A binding site built from helices and loops, with charged side chains lying among nonpolar ones, poses a chemical problem: a binder must cover the greasy surface while compensating the polar groups that it strips of water. Here the site belonged to a bacterial carboxymuconolactone decarboxylase family protein, and the binder was a nanobody. All structures and binding effects were computed, not measured.

Target sequence: MPSQELPSHYLYERQEHREFIDAVEHLGKVVRKAGPIEEKSAHLIQLAAAIAIDSEGAAHSHVRRALACGASPEEIFHSIILLTSTLGYPTVSKALSWAEDVIPGRGDGADAMSQSPSQDLH

Starting nanobody sequence: EVQVVESGGGLVQPGGSLRLSCAASGFTFSDDVILMGWYRQAPGNQHERVAIIFSNGLTLYPDSVKGRFTISRDNAKNTGYLQMNSLKSEDTAVYYCATVLFGGGDWDYEYWGQGTQVTVSS

A model of the two together, with the target as the first chain:
């Protein structure tokens, strides 16, 4: 992956600002344990927040984590579609594309969007 | 330091099999590895995801390799595998292992290997 040999911006920040990034990472762990919401639901909630602030990287992360916690592709796409009345269709349409970066093609062989060059890591 | 190294590539005839390995160091194949995947790139083509496995055992394959390729992970050896059967000339590519580790904030760490060449020809 020649385009991936350079550190991501996040990895670069970890090297240059270790104490700050370590604190952010610790905060993340604390807040995920702060209450009774199951991890799957927590990641779906954080996915919605990531979409609202237009953070593609955070959206990809929470889709991955939701899947790892047992969310179905259907639950993930529905969580995004639910946002339409709150955030508007253009924002939701973009977010559906971000989720498809992680979960390409909802049907067999009908995956016209799976070949985007900017989204090959998902 | 976190790194992954691929091995097991080579020259094989159509219909043959290869098993690729992805050895990880600097972390353990535990819940911190949200997913591990195999990607490939042939000259002049975009990168293609060929298999991913999540920490909960969920696997995803594109139609192009489904039924022929099997991804697995061996947590005791910190190693992931891609078993490639019924190889075709279209499978000729450089194959990359990638791991996605849990990040503290809303971002994950992605680590990529250097790639291993697989050539399928008579």
């Amino acid at each position: 992956m020649p385009s991936q040999e350079l550190p991501s911006h996040y990895l670069y920040e970890r090297q240059e600002h270790r104490e700050f990034i370590d604190a952010v990472e610790h905060l993340g762990k604390v807040v995920r344990k702060a209450g009774p919401i199951e991890e799957k639901s927590a990641h779906l909630i954080q996915l919605a927040a990531a979409i609202a602030i237009d953070s593609e990287g955070a959206a990809h992360s929470h889709v991955r984590r939701a899947l790892a916690c047992g969310a179905s592709p259907e639950e993930i796409f529905h969580s995004i579609i639910l946002l339409t009345s709150t955030l508007g269709y253009p924002t939701v349409s973009k977010a559906l594309s971000w989720a498809e970066d992680v979960i390409p093609g909802r049907g067999d062989g009908a995956d016209a969007m799976s070949q985007s060059p900017s989204q090959d890591l998902h | 330091e976190v790194q992954v190294v691929e091995s097991g590539g080579g020259l094989v005839q159509p219909g043959g099999s290869l098993r690729l390995s992805c050895a990880a160091s600097g972390f353990t194949f535990s819940d911190d590895v949200i997913l591990m995947g195999w990607y490939r790139q042939a000259p002049g083509n975009q990168h293609e995801r060929v298999a991913i496995i999540f920490s909960n055992g969920l696997t995803l394959y594109p139609d192009s390799v489904k039924g022929r390729f099997t991804i697995s992970r061996d947590n005791a050896k910190n190693t992931g595998y891609l078993q490639m059967n019924s190889l075709k000339s279209e499978d000729t590519a450089v194959y990359y292992c990638a791991t996605v580790l849990f990040g503290g904030g809303d971002w994950d760490y992605e680590y990529w290997g250097q790639g291993t060449q697989v050539t399928v020809s008579s």

Each trial made one substitution in the running best nanobody, initially the starting design. Residues are numbered sequentially along each chain, not by an antibody scheme.

The first trial, G104N, replaced a CDR3 glycine that only grazed target V24, E25, G28 and R32. The predicted affinity trailed that of the running best. Asparagine lay against target E25 and K29 and made a backbone hydrogen bond to R32, but these contacts perhaps failed to repay the loss of glycine's conformational freedom.

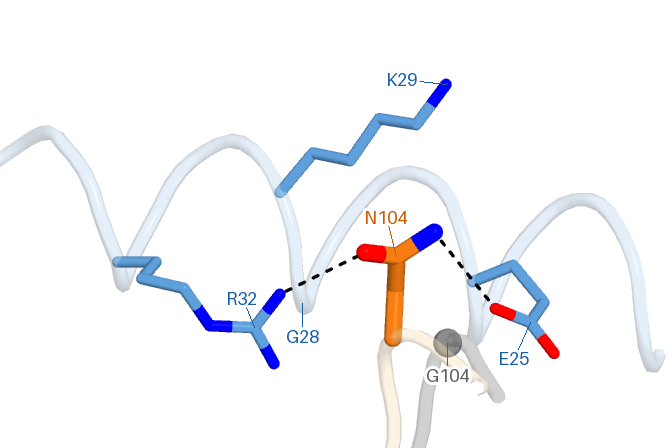
G104N beside target E25, G28, K29 and R32, with the old side chain gray, the new one orange and target residues blue. The close-ups each come from a single predicted structure, whose polar contacts are dashed; a bond that most other predictions lack is treated as absent in the text.

In CDR2, L60M replaced a leucine that scarcely reached target V102. The variant's modelled grip was tighter than before, and it became the running best. The pose shifted and methionine settled against target L67 and I103, suggesting that its flexible, unbranched chain reached this nonpolar patch more easily.

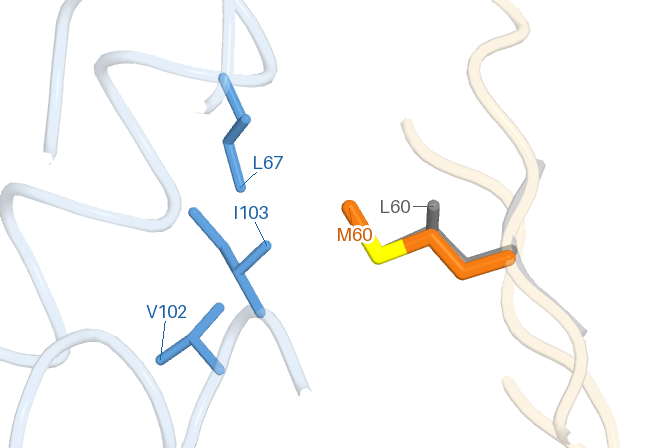
L60M with target L67, V102 and I103.

N56Y altered a CDR2 asparagine that rested on target A68 and hydrogen-bonded to the backbone of L67 and A68. It gave a severely compromised predicted affinity. Tyrosine contacted target A68, C69 and G70, but hydrogen-bonded only backbone to backbone with A68. The nanobody moved and its G104 lost a bond to target R32, so the small amide had probably helped to hold it in register.

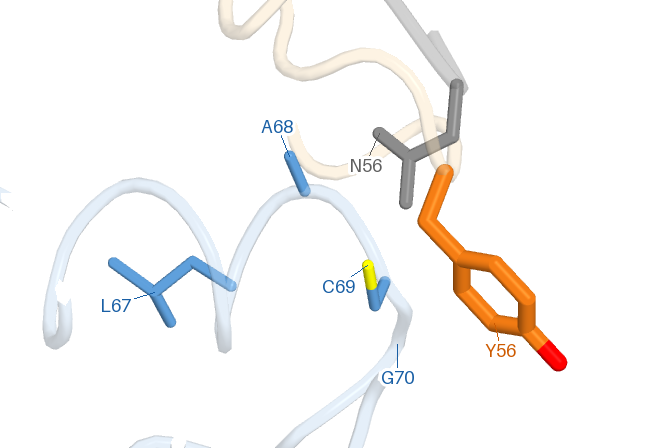
N56Y with target L67, A68, C69 and G70.

G103N replaced a CDR3 glycine in faint contact with target E25 and R65. The computed affinity exceeded that of the running best, and the substitution was carried forward with L60M. In an adjusted pose, asparagine lay against target E25 and bonded through its backbone to R65. These gains apparently outweighed the lost contact between binder F102 and target R32.

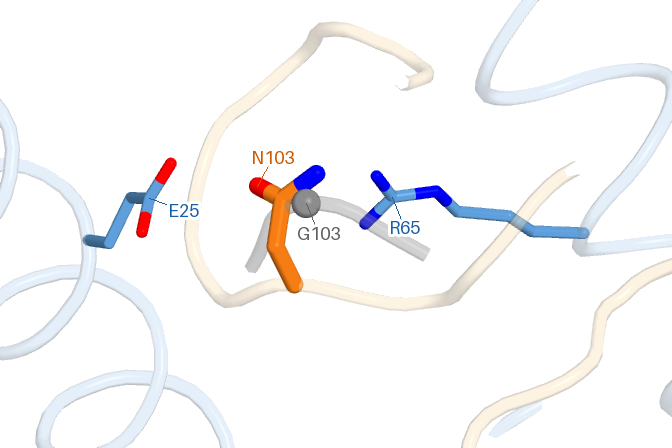
G103N with target E25 and R65.

D108S removed a CDR3 aspartate that touched and hydrogen-bonded to target S61 and formed salt bridges with R64 and R65. The predicted grip was far looser than before. Serine hydrogen-bonded to target R64, but the pose changed and binder W107 left target V24 and E25. A neutral hydroxyl presumably could not replace a negative charge beside adjacent arginines.

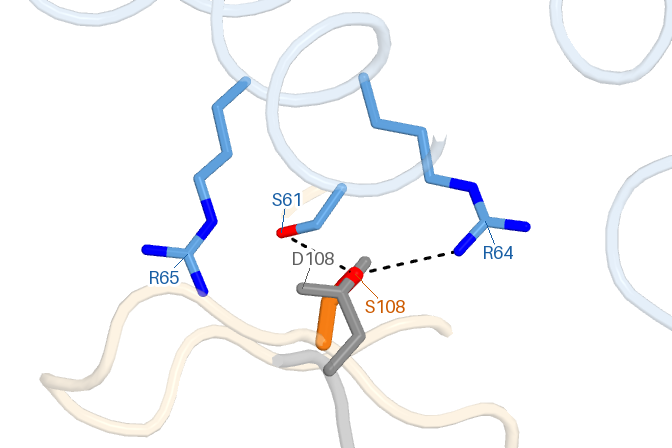
D108S with target S61, R64 and R65.

G104D returned to the glycine whose backbone now hydrogen-bonded to target R32. Introduced into the binder, it compromised the expected affinity. Aspartate kept that bond, added a salt bridge to R32 and contacted target E25, G28 and K29. However, binder W107 lost its hydrogen bond to target E25, hinting that a side chain here disturbed the loop.

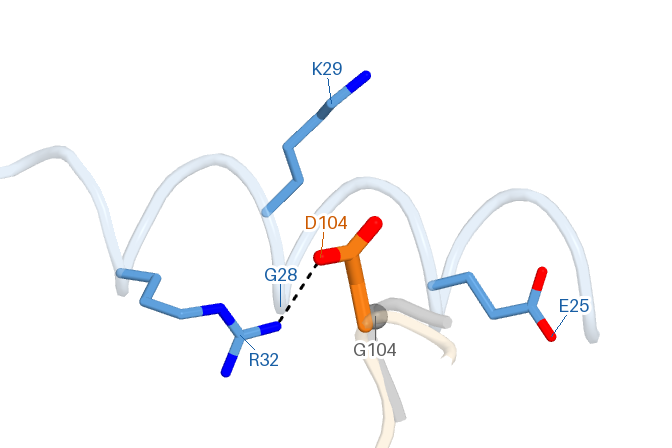
G104D with target E25, G28, K29 and R32.

In CDR1, I34M replaced an isoleucine lying against target R64 and R65. The predicted affinity roughly equalled that of the running best, and isoleucine stayed. Methionine met the same arginines, whose aliphatic stems seemed to accept either nonpolar shape.

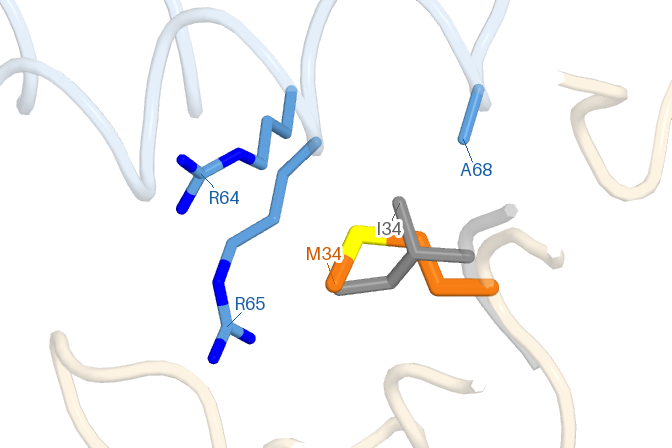
I34M with target R64, R65 and A68.

N103W exchanged the newly adopted asparagine, which touched target E25 and bonded through its backbone to R65. The modelled grip loosened greatly. Tryptophan still touched E25, but the bond to R65 disappeared and binder W107 parted from target Y10 and E25. The indole was probably too bulky for a space that accommodated asparagine.

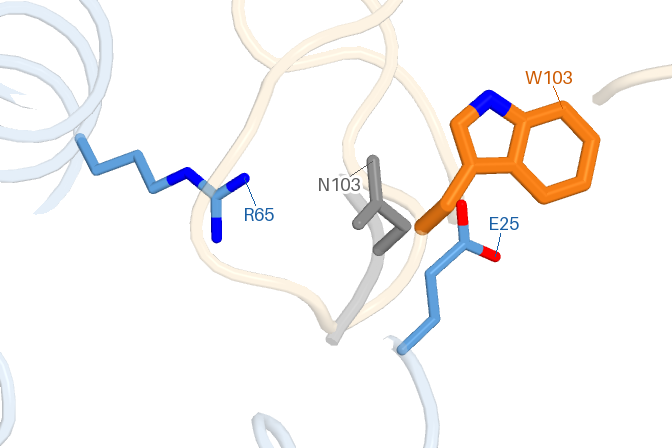
N103W with target E25 and R65.

G104E placed glutamate at the glycine whose backbone bonded to target R32. The resulting affinity was predicted to be lower. In a shifted pose, glutamate contacted target E25, G28 and K29 and formed a salt bridge with R32, but the backbone bond vanished, as did that between binder W107 and target E25. With amide and acids alike disfavored, glycine's small size or flexibility seemed to matter more than charge pairing.

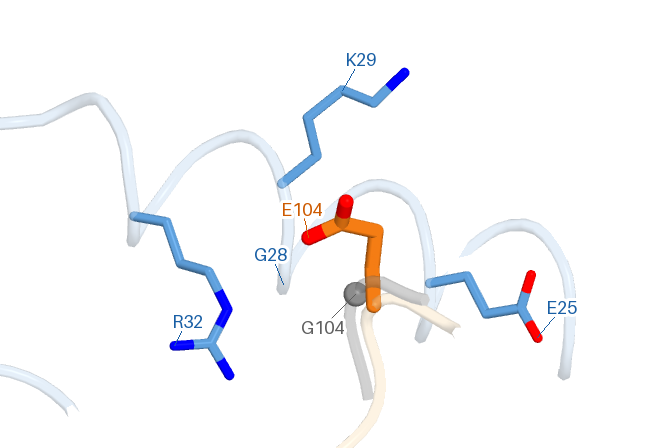
G104E with target E25, G28, K29 and R32.

D108Y put an aromatic ring in place of the aspartate held by target S61, R64 and R65. Its computed affinity fell far behind that of the running best. No reliable binding arrangement emerged, so new contacts could not be assigned, although lost charge was a plausible cause.

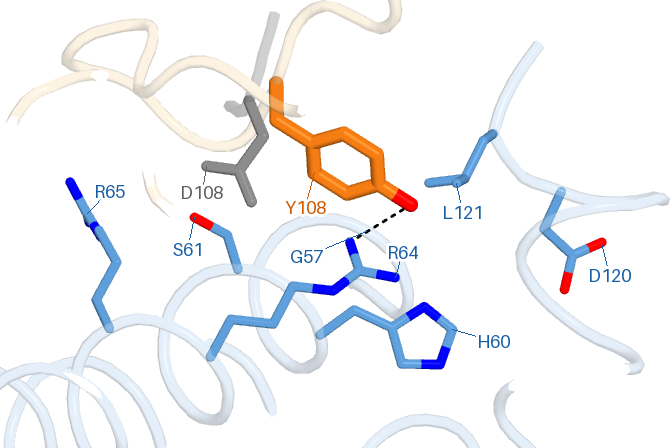
D108Y amid target residues including S61, R64 and R65.

W107H shrank a CDR3 tryptophan that covered target Y10, V24 and E25, hydrogen-bonding to E25 and, through its backbone, to R65. The predicted grip was looser than before. Histidine retained only the Y10 contact, probably being too small to span the same surface. A hydrogen bond gained between binder Y109 and target R14 in the altered pose did not compensate.

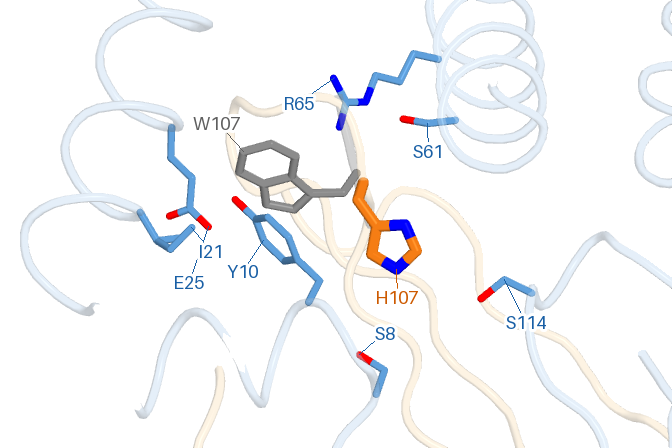
W107H amid target residues including Y10, E25 and R65.

F102M replaced a CDR3 phenylalanine resting on target R65. The expected affinity was essentially conserved, and phenylalanine was retained. Methionine lay against the same arginine, implying that this contact did not require an aromatic ring.

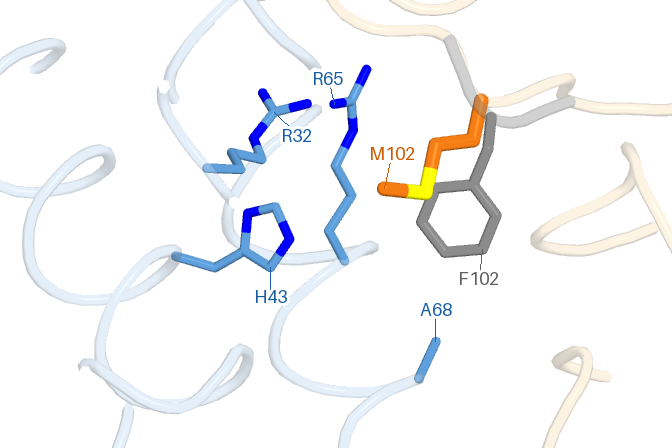
F102M with target R32, H43, R65 and A68.

Y109D removed a CDR3 tyrosine that nestled against target Y10, L11, R14 and E25 and hydrogen-bonded to E25. The modelled affinity fell below that of the running best. Aspartate formed a salt bridge with target R14 but sat near the like charge of E25, while binder D106 lost its packing against target H62 and binder W107 its bond to E25. Repulsion and reduced packing likely outweighed the new ion pair.

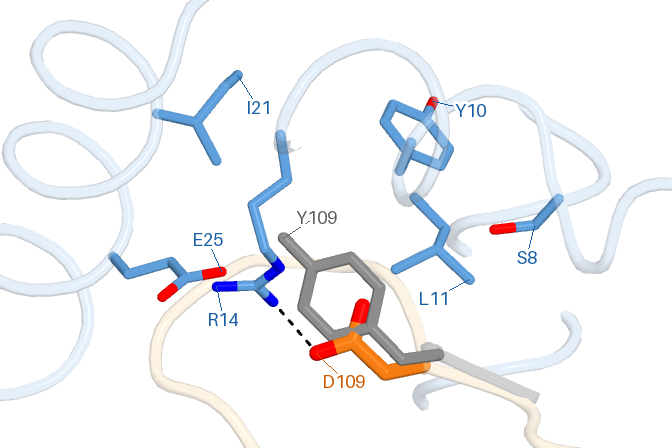
Y109D amid target residues including Y10, L11, R14 and E25.

D108A trimmed the aspartate that engaged target S61, R64 and R65 to a methyl side chain. The grip was predicted to be much looser. The complex could not be modelled with confidence, but so poor a result with a small residue suggested that bulk alone had not explained the tyrosine outcome.

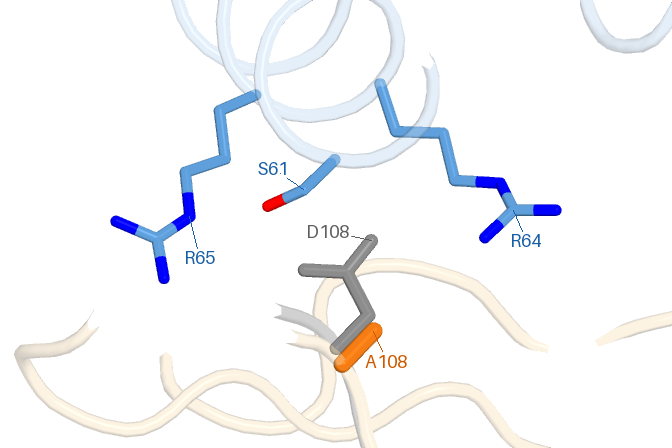
D108A with target S61, R64 and R65.

D108G removed that side chain entirely from its place beside target S61, R64 and R65. It gave a sharply reduced computed affinity. Glycine merely brushed S61, the nanobody shifted, and binder N103, D106 and W107 lost hydrogen bonds to target R65, H62 and E25, respectively. The carboxylate thus appeared both to pair with the arginines and to position the surrounding loop.

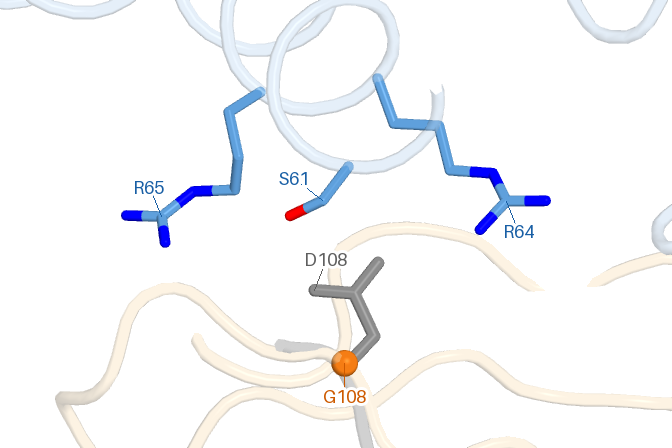
D108G with target S61, R64 and R65.

W107A stripped away the indole that spanned target Y10, V24 and E25. The predicted affinity trailed that of the running best. Alanine, like histidine, kept only the contact with Y10, while packing elsewhere was both gained and lost. Tryptophan's combination of breadth and hydrogen bonding was the likely missing element.

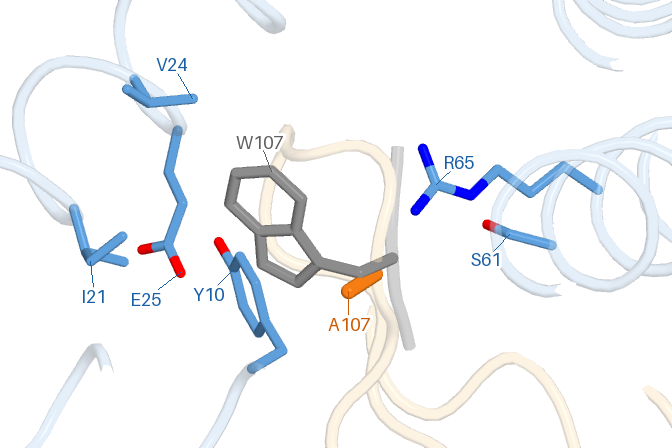
W107A amid target residues including Y10, V24, E25 and R65.

F102L substituted leucine for the phenylalanine lying on target R65. The modelled grip was not appreciably tighter or looser, and the running best stood. Leucine hardly reached the arginine, suggesting that this side-chain contact contributed little.

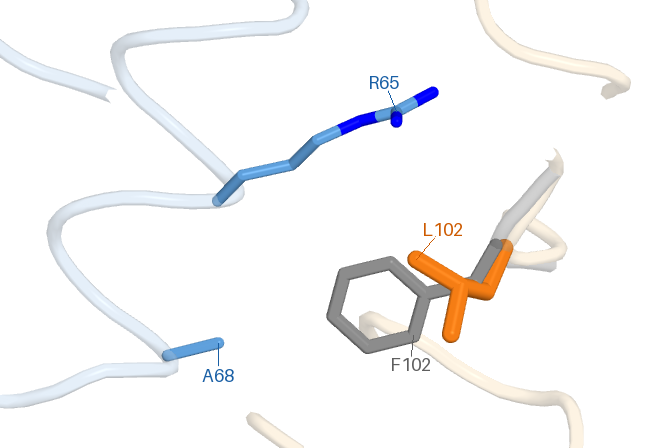
F102L with target R65 and A68.

The best design overall carried L60M and G103N. It was predicted to bind far better than the starting nanobody, and its interface was modelled with confidence.

Final nanobody sequence: EVQVVESGGGLVQPGGSLRLSCAASGFTFSDDVILMGWYRQAPGNQHERVAIIFSNGLTMYPDSVKGRFTISRDNAKNTGYLQMNSLKSEDTAVYYCATVLFNGGDWDYEYWGQGTQVTVSS

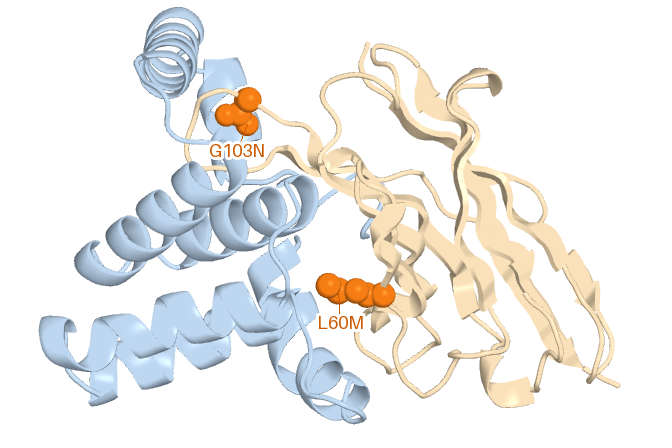
The whole final complex, with the target pale blue, the binder pale orange and the substituted side chains M60 and N103 as orange spheres.

Taken together, the predictions favored a binder anchored by an aspartate at position 108, facing target S61, R64 and R65, where every neutral replacement tried was heavily penalized. They also favored large, hydrogen-bonding aromatics at binder positions 107 and 109, covering the surface around target Y10 and E25. In CDR2, they preferred the compact amide of N56 against the target backbone and the flexible, nonpolar M60 against target L67 and I103. Binder position 103 suited asparagine and position 104 glycine, whereas positions 34 and 102 tolerated the nonpolar alternatives tested. The predictions argued against bulky rings at binder positions 56 and 103, and against acids at 104 and 109, where new salt bridges came at the expense of existing hydrogen bonds.